# Substitutions in an antibody Fv against a HicB family antitoxin

The target is a type II toxin-antitoxin system HicB family antitoxin from Gemmatimonadota.

Target sequence: MSTKAENINYYMNLPYGERVLREVLEDGSSYYVARVVELEGCTSHGDTPAEALWNLQDAKLLYIETMLEDGLEPPLPRNQAVQRAT

Starting Fv, with each chain numbered sequentially: VH: EVQLLESGGGLVQPGGSLRLSCGASGFTYDILTMSWVRQAPQKGLEWVSGIITYNGQTNYADSVKGRFTISRDNSRNTVYLQMNSLRAEDTAIYYCAKLKRSKERPPGKQPFDPWGQGTLVTVSS VL: DIVMTQSPDSLAVSLGERATINCKSSQSLLDPYYKKNKLAWYQQKPGQPPKVLISWASTRASGVPDRFSGSGSGTDFTLTINSLQAEDVAVYFCQQYGNFPRTFGQGTRLEIK

All structures and binding outcomes are computed predictions, not measurements.

## Light Y34H

Light Tyr34, in CDR-L1, rests against target His45. The predicted outcome of Y34H is a large loss of binding relative to the starting template. The candidate cannot be placed reliably on the target, but the smaller, more polar ring may be a poorer partner for His45.

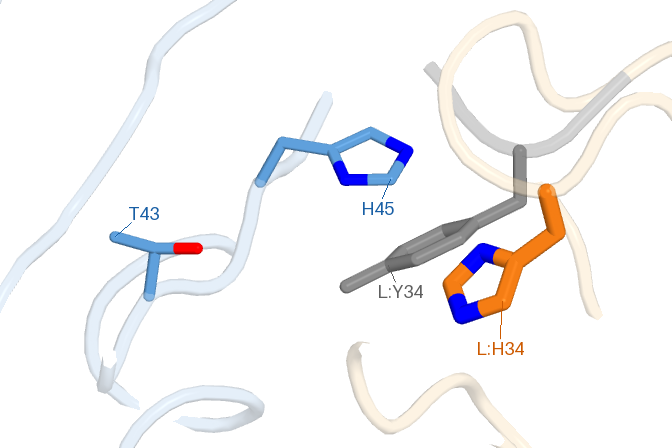
Light Y34H overlaid on the template pose near target Thr43 and His45, with the old side chain gray, the new one orange and target residues blue. Throughout, dashed lines are the polar contacts of just the one model drawn; the text counts only contacts that most of the models share.

## Light N99S

Light Asn99, in CDR-L3, lies against target Asp47 and hydrogen-bonds to it. With N99S, the binder is predicted to hold the target more firmly, and this candidate becomes the template. Serine keeps the hydrogen bond without the packing, suggesting that a compact donor fits better beside the carboxylate.

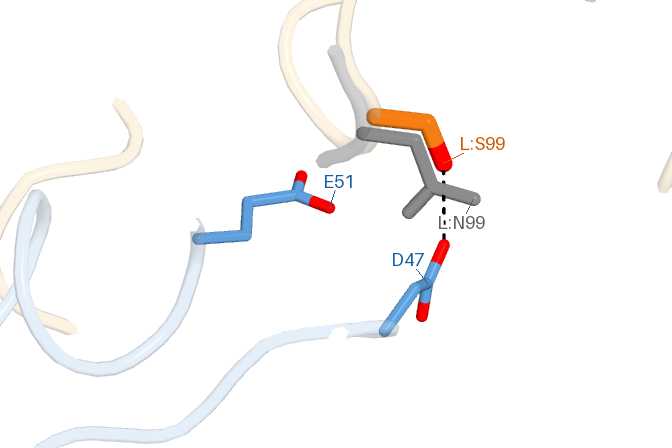
Light N99S with target Asp47 and Glu51.

## Heavy R101F and K103Y

In CDR-H3, heavy Arg101 and Lys103 lie along target Leu61 and Leu62 and form salt bridges with target Glu65 and Glu69, respectively. When R101F and K103Y modify the binder, its computed affinity falls sharply. No dependable complex emerges. Removing two positive charges from beside an acidic helix is a plausible cause, although neither substitution can be blamed alone.

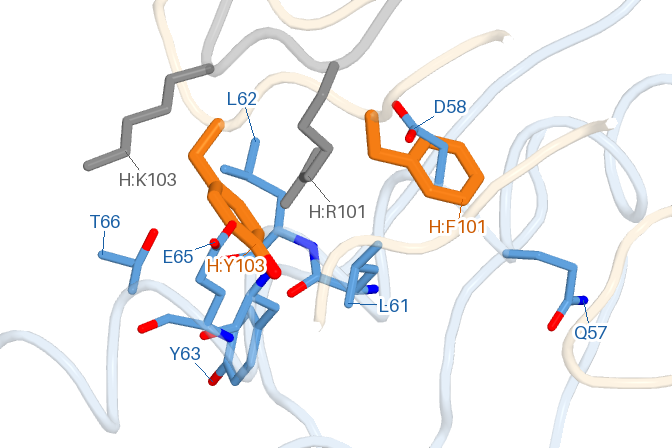
Heavy R101F and K103Y overlaid on the template pose near target Asp58, Leu61, Leu62 and Glu65.

## Light S99Y

Light Ser99 hydrogen-bonds to target Asp47. The modelled result of S99Y is a large loss of binding. The new contacts are uncertain, but the order of serine, then asparagine, then tyrosine suggests that this site has little room for bulk.

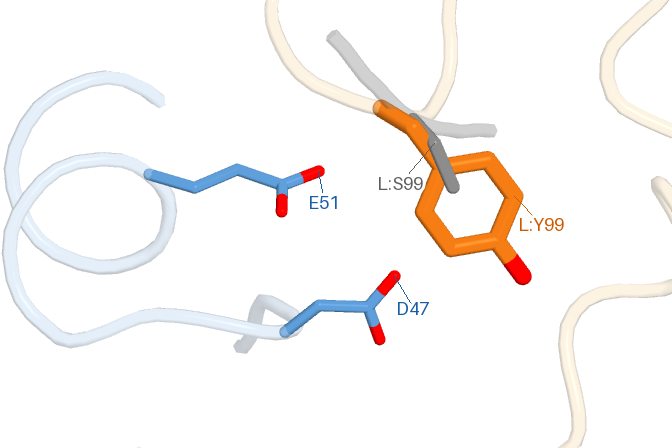
Light S99Y with target Asp47 and Glu51.

## Heavy K103N

Heavy Lys103 contacts target Leu62 and pairs with target Glu69. With K103N, the binder is expected to hold the target about as firmly, and the template is kept. Asparagine only grazes Leu62 and makes no salt bridge. That bridge may be dispensable, or new packing of heavy Leu32 against target Gln57 and Asp58 may compensate.

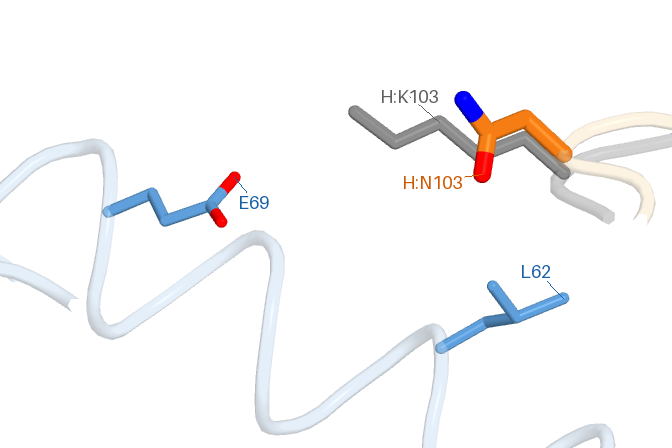
Heavy K103N with target Leu62 and Glu69.

## Heavy Q57Y and L99T

Heavy Gln57, in CDR-H2, brushes target Ala50, Leu53, Trp54 and Gln57, while heavy Leu99, in CDR-H3, just reaches target Asp58. After Q57Y and L99T, predicted affinity holds steady, and neither is carried forward. The tyrosine skims Trp54 and the threonine has no lasting contact, so both positions seem peripheral.

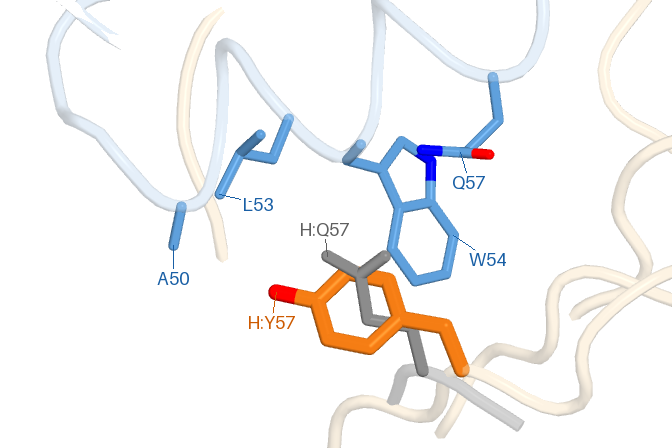
Heavy Q57Y with target Ala50, Leu53, Trp54 and Gln57.

## Heavy G108L

Heavy Gly108, in CDR-H3, hydrogen-bonds through its backbone to target Asp58. The outcome of G108L is a large predicted loss of binding, with no reliable pose. Glycine probably permits a close approach or a backbone conformation that leucine cannot match.

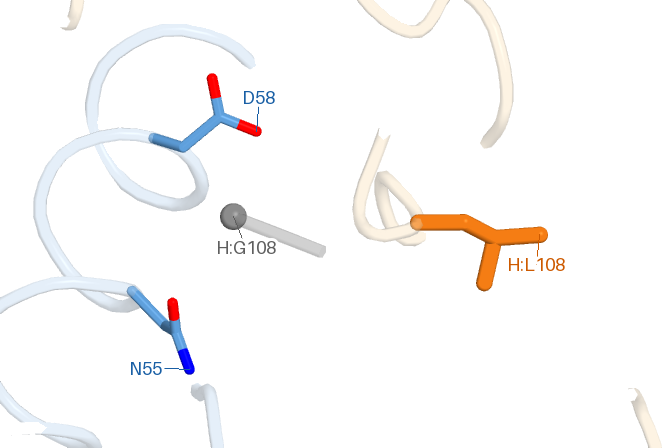
Heavy G108L overlaid on the template pose near target Asn55 and Asp58.

## Heavy K103R

Heavy Lys103 still spans target Leu62 and Glu69. With K103R, the modelled binder holds the target more firmly and becomes the template. Arginine keeps both the packing and the salt bridge, while heavy Lys109 and light Asp31 shift their hydrogen bonds from target His45 to target Tyr31. Since asparagine does about as well as lysine, the gain may reflect arginine's reach and additional hydrogen-bond donors more than charge alone.

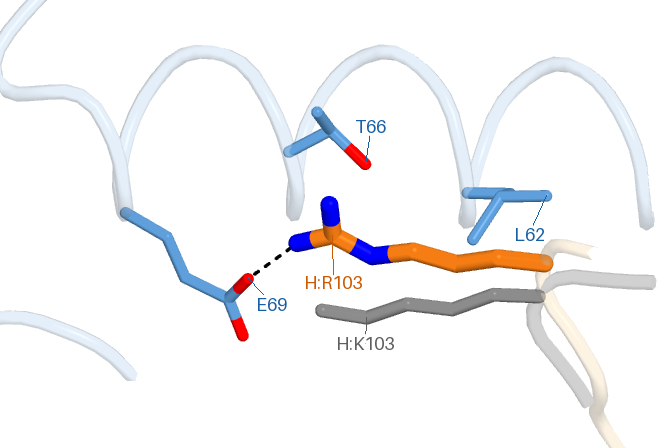
Heavy K103R with target Leu62, Thr66 and Glu69.

## Light P32E

Light Pro32, in CDR-L1, sits against the target strand residues Leu25 and Tyr31. Once P32E is introduced, computed affinity falls. Glutamate makes no steady contact, and both hydrogen bonds to target Tyr31 disappear. A charged, flexible side chain is probably ill suited to this largely nonpolar patch.

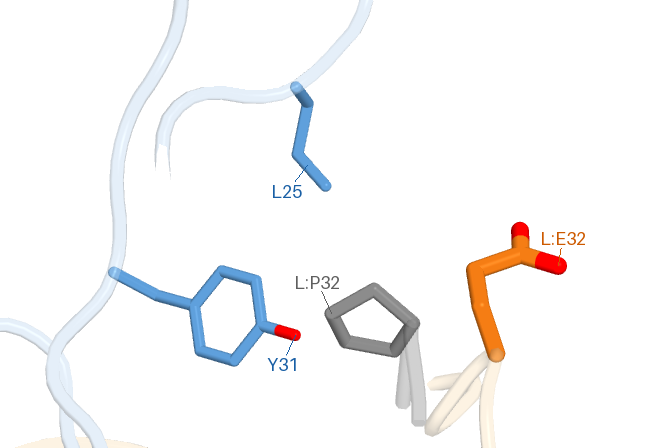
Light P32E with target Leu25 and Tyr31.

## Heavy N59F and P107Q

Heavy Asn59, in CDR-H2, touches target Trp54, and heavy Pro107, in CDR-H3, touches target Asp58 and Ala59. The predicted result of N59F with P107Q is a large loss of binding. Those contacts persist, and the phenylalanine adds target Ala50 while the glutamine adds target Leu62, so the contacts do not explain the loss. Proline may help to shape the loop, but neither substitution is tested alone.

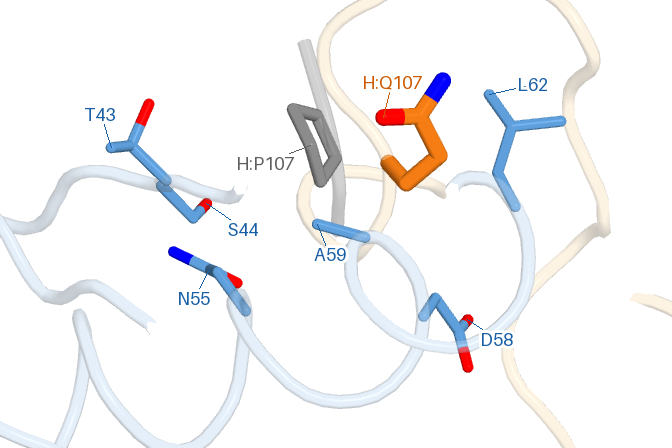
Heavy P107Q with target residues including Asp58, Ala59 and Leu62.

## Light D31G

Light Asp31, in CDR-L1, hydrogen-bonds to target Tyr31. With D31G, the binder is predicted to hold the target far less firmly. Glycine has no stable contact, and target Tyr31 also loses its bond to heavy Lys109 and its packing with light Pro32. The aspartate thus appears to organize several interactions around one ring.

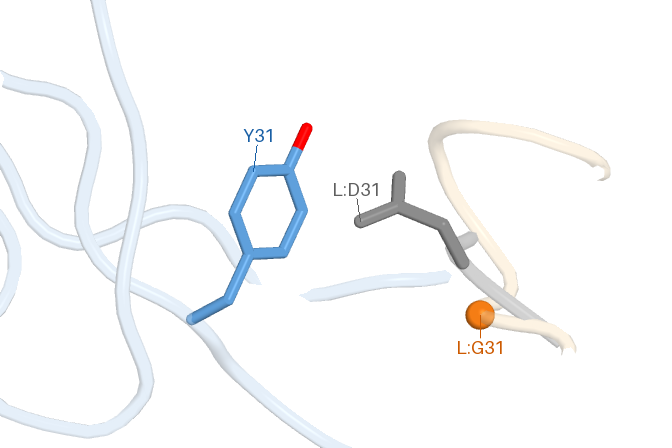
Light D31G with target Tyr31.

## Heavy T33Q and K100I

Heavy Thr33, in CDR-H1, lies against target Trp54, whereas heavy Lys100, in CDR-H3, has no steady target contact. Through T33Q and K100I, predicted affinity rises, and both enter the template. The glutamine still meets Trp54 and the isoleucine remains out of contact, leaving the gain unexplained. A better fit to the indole or a steadier loop is possible, but neither substitution can be credited separately.

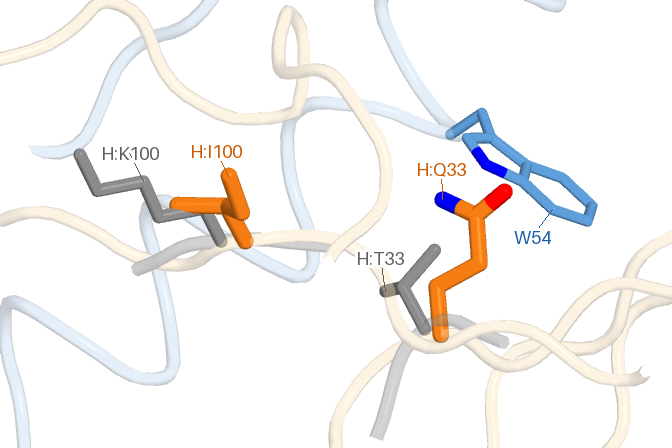
Heavy T33Q and K100I with target Trp54.

## Heavy N55D and light P32L

Heavy Asn55, in CDR-H2, lightly contacts target Gln57, and light Pro32 covers target Leu25 and Tyr31. The computed outcome of N55D with P32L is a large loss of binding. Both new residues keep the same partners, but the two hydrogen bonds to target Tyr31 vanish, as does that between light Ser99 and target Asp47. Losing proline may loosen CDR-L1, consistent with P32E, although the added negative charge could also contribute.

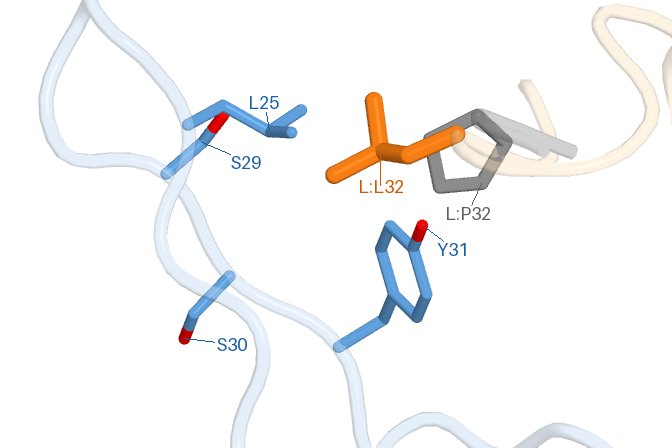
Light P32L with target Leu25, Ser29, Ser30 and Tyr31.

## Heavy Y54T and light Y33S

Heavy Tyr54, in CDR-H2, rests on target Met12 and Leu61, and light Tyr33, in CDR-L1, on target Tyr31 and His45. With Y54T and Y33S, the binder is expected to hold the target less firmly. The threonine retains only Met12, the serine scarcely reaches His45, and the hydrogen bonds to target Tyr31 are lost. Reduced aromatic packing at either or both sites is the likely reason.

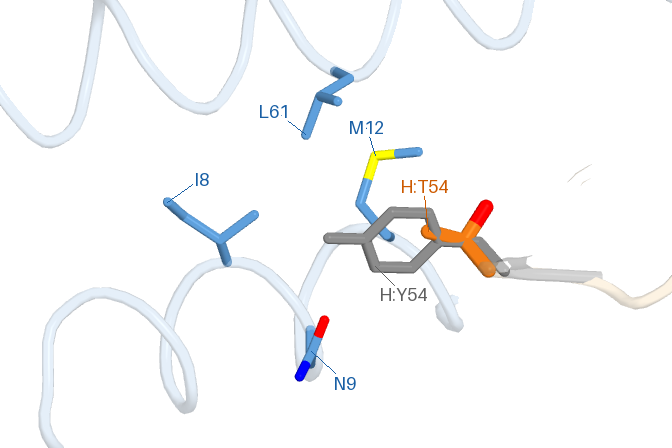
Heavy Y54T with target Ile8, Asn9, Met12 and Leu61.

## Heavy Y29F

Heavy Tyr29, in CDR-H1, contacts target Ala5. When Y29F removes its hydroxyl, predicted affinity falls steeply. Phenylalanine makes no lasting contact, heavy Leu32 and Tyr54 lose some packing, and heavy Arg101 loses a salt bridge to target Asp58. The hydroxyl may help position the loop, though no hydrogen bond from it to the target is seen.

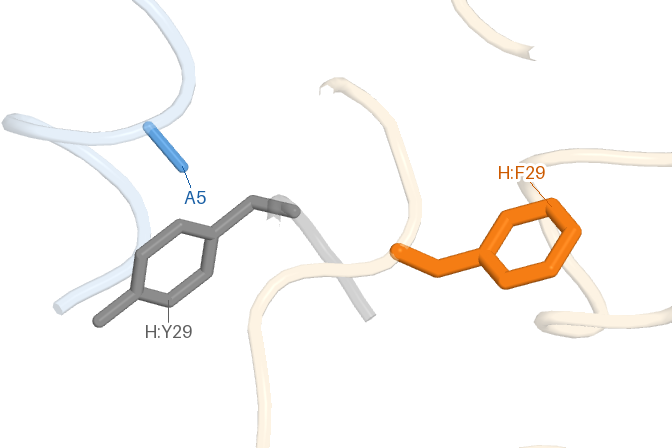
Heavy Y29F with target Ala5.

## Final design and predicted preferences

The best design carries light N99S and heavy T33Q, K100I and K103R, and is predicted to bind far better than the starting Fv.

Final sequence: VH: EVQLLESGGGLVQPGGSLRLSCGASGFTYDILQMSWVRQAPQKGLEWVSGIITYNGQTNYADSVKGRFTISRDNSRNTVYLQMNSLRAEDTAIYYCAKLIRSRERPPGKQPFDPWGQGTLVTVSS VL: DIVMTQSPDSLAVSLGERATINCKSSQSLLDPYYKKNKLAWYQQKPGQPPKVLISWASTRASGVPDRFSGSGSGTDFTLTINSLQAEDVAVYFCQQYGSFPRTFGQGTRLEIK

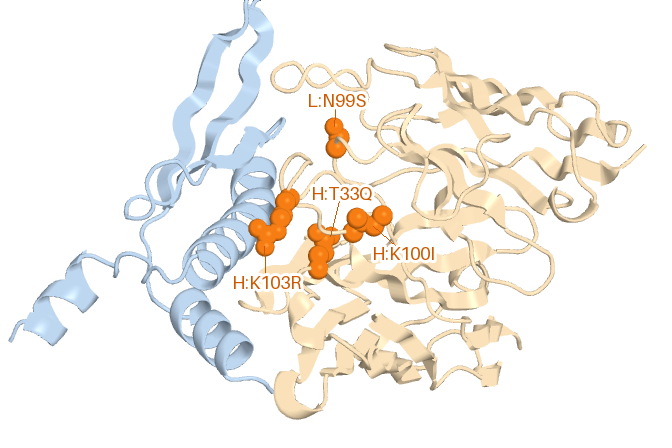
The final complex, with the target pale blue, the binder pale orange and the side chains that differ from the start as orange spheres.

Along the target helix bearing Asp58, Glu65 and Glu69, the predictions favor long, basic side chains. Heavy Arg101 pairs with the first two acids, while heavy Arg103 pairs with the third and hydrogen-bonds to target Thr66. Glycine is preferred at heavy 108, where the backbone meets target Asp58. Target Trp54 is surrounded by heavy Gln33, Ile52, Gln57 and Asn59 and light Phe100, and light Arg102 pairs with target Glu51.

At the target's strands, the predictions favor an intact CDR-L1: a hydrogen-bonding aspartate at light 31, proline at light 32 and tyrosine at light 34. They also favor a small donor at light 99, facing target Asp47, and tyrosine over phenylalanine at heavy 29.

The changes they disfavor are bulk at light 99 or heavy 108, an acid at light 32, and loss of the side chain at light 31. On the less specific evidence of paired substitutions, they also argue against aromatics at heavy 101 and 103, shrinking heavy Tyr54 and light Tyr33, and enlarging heavy Asn59 and Pro107.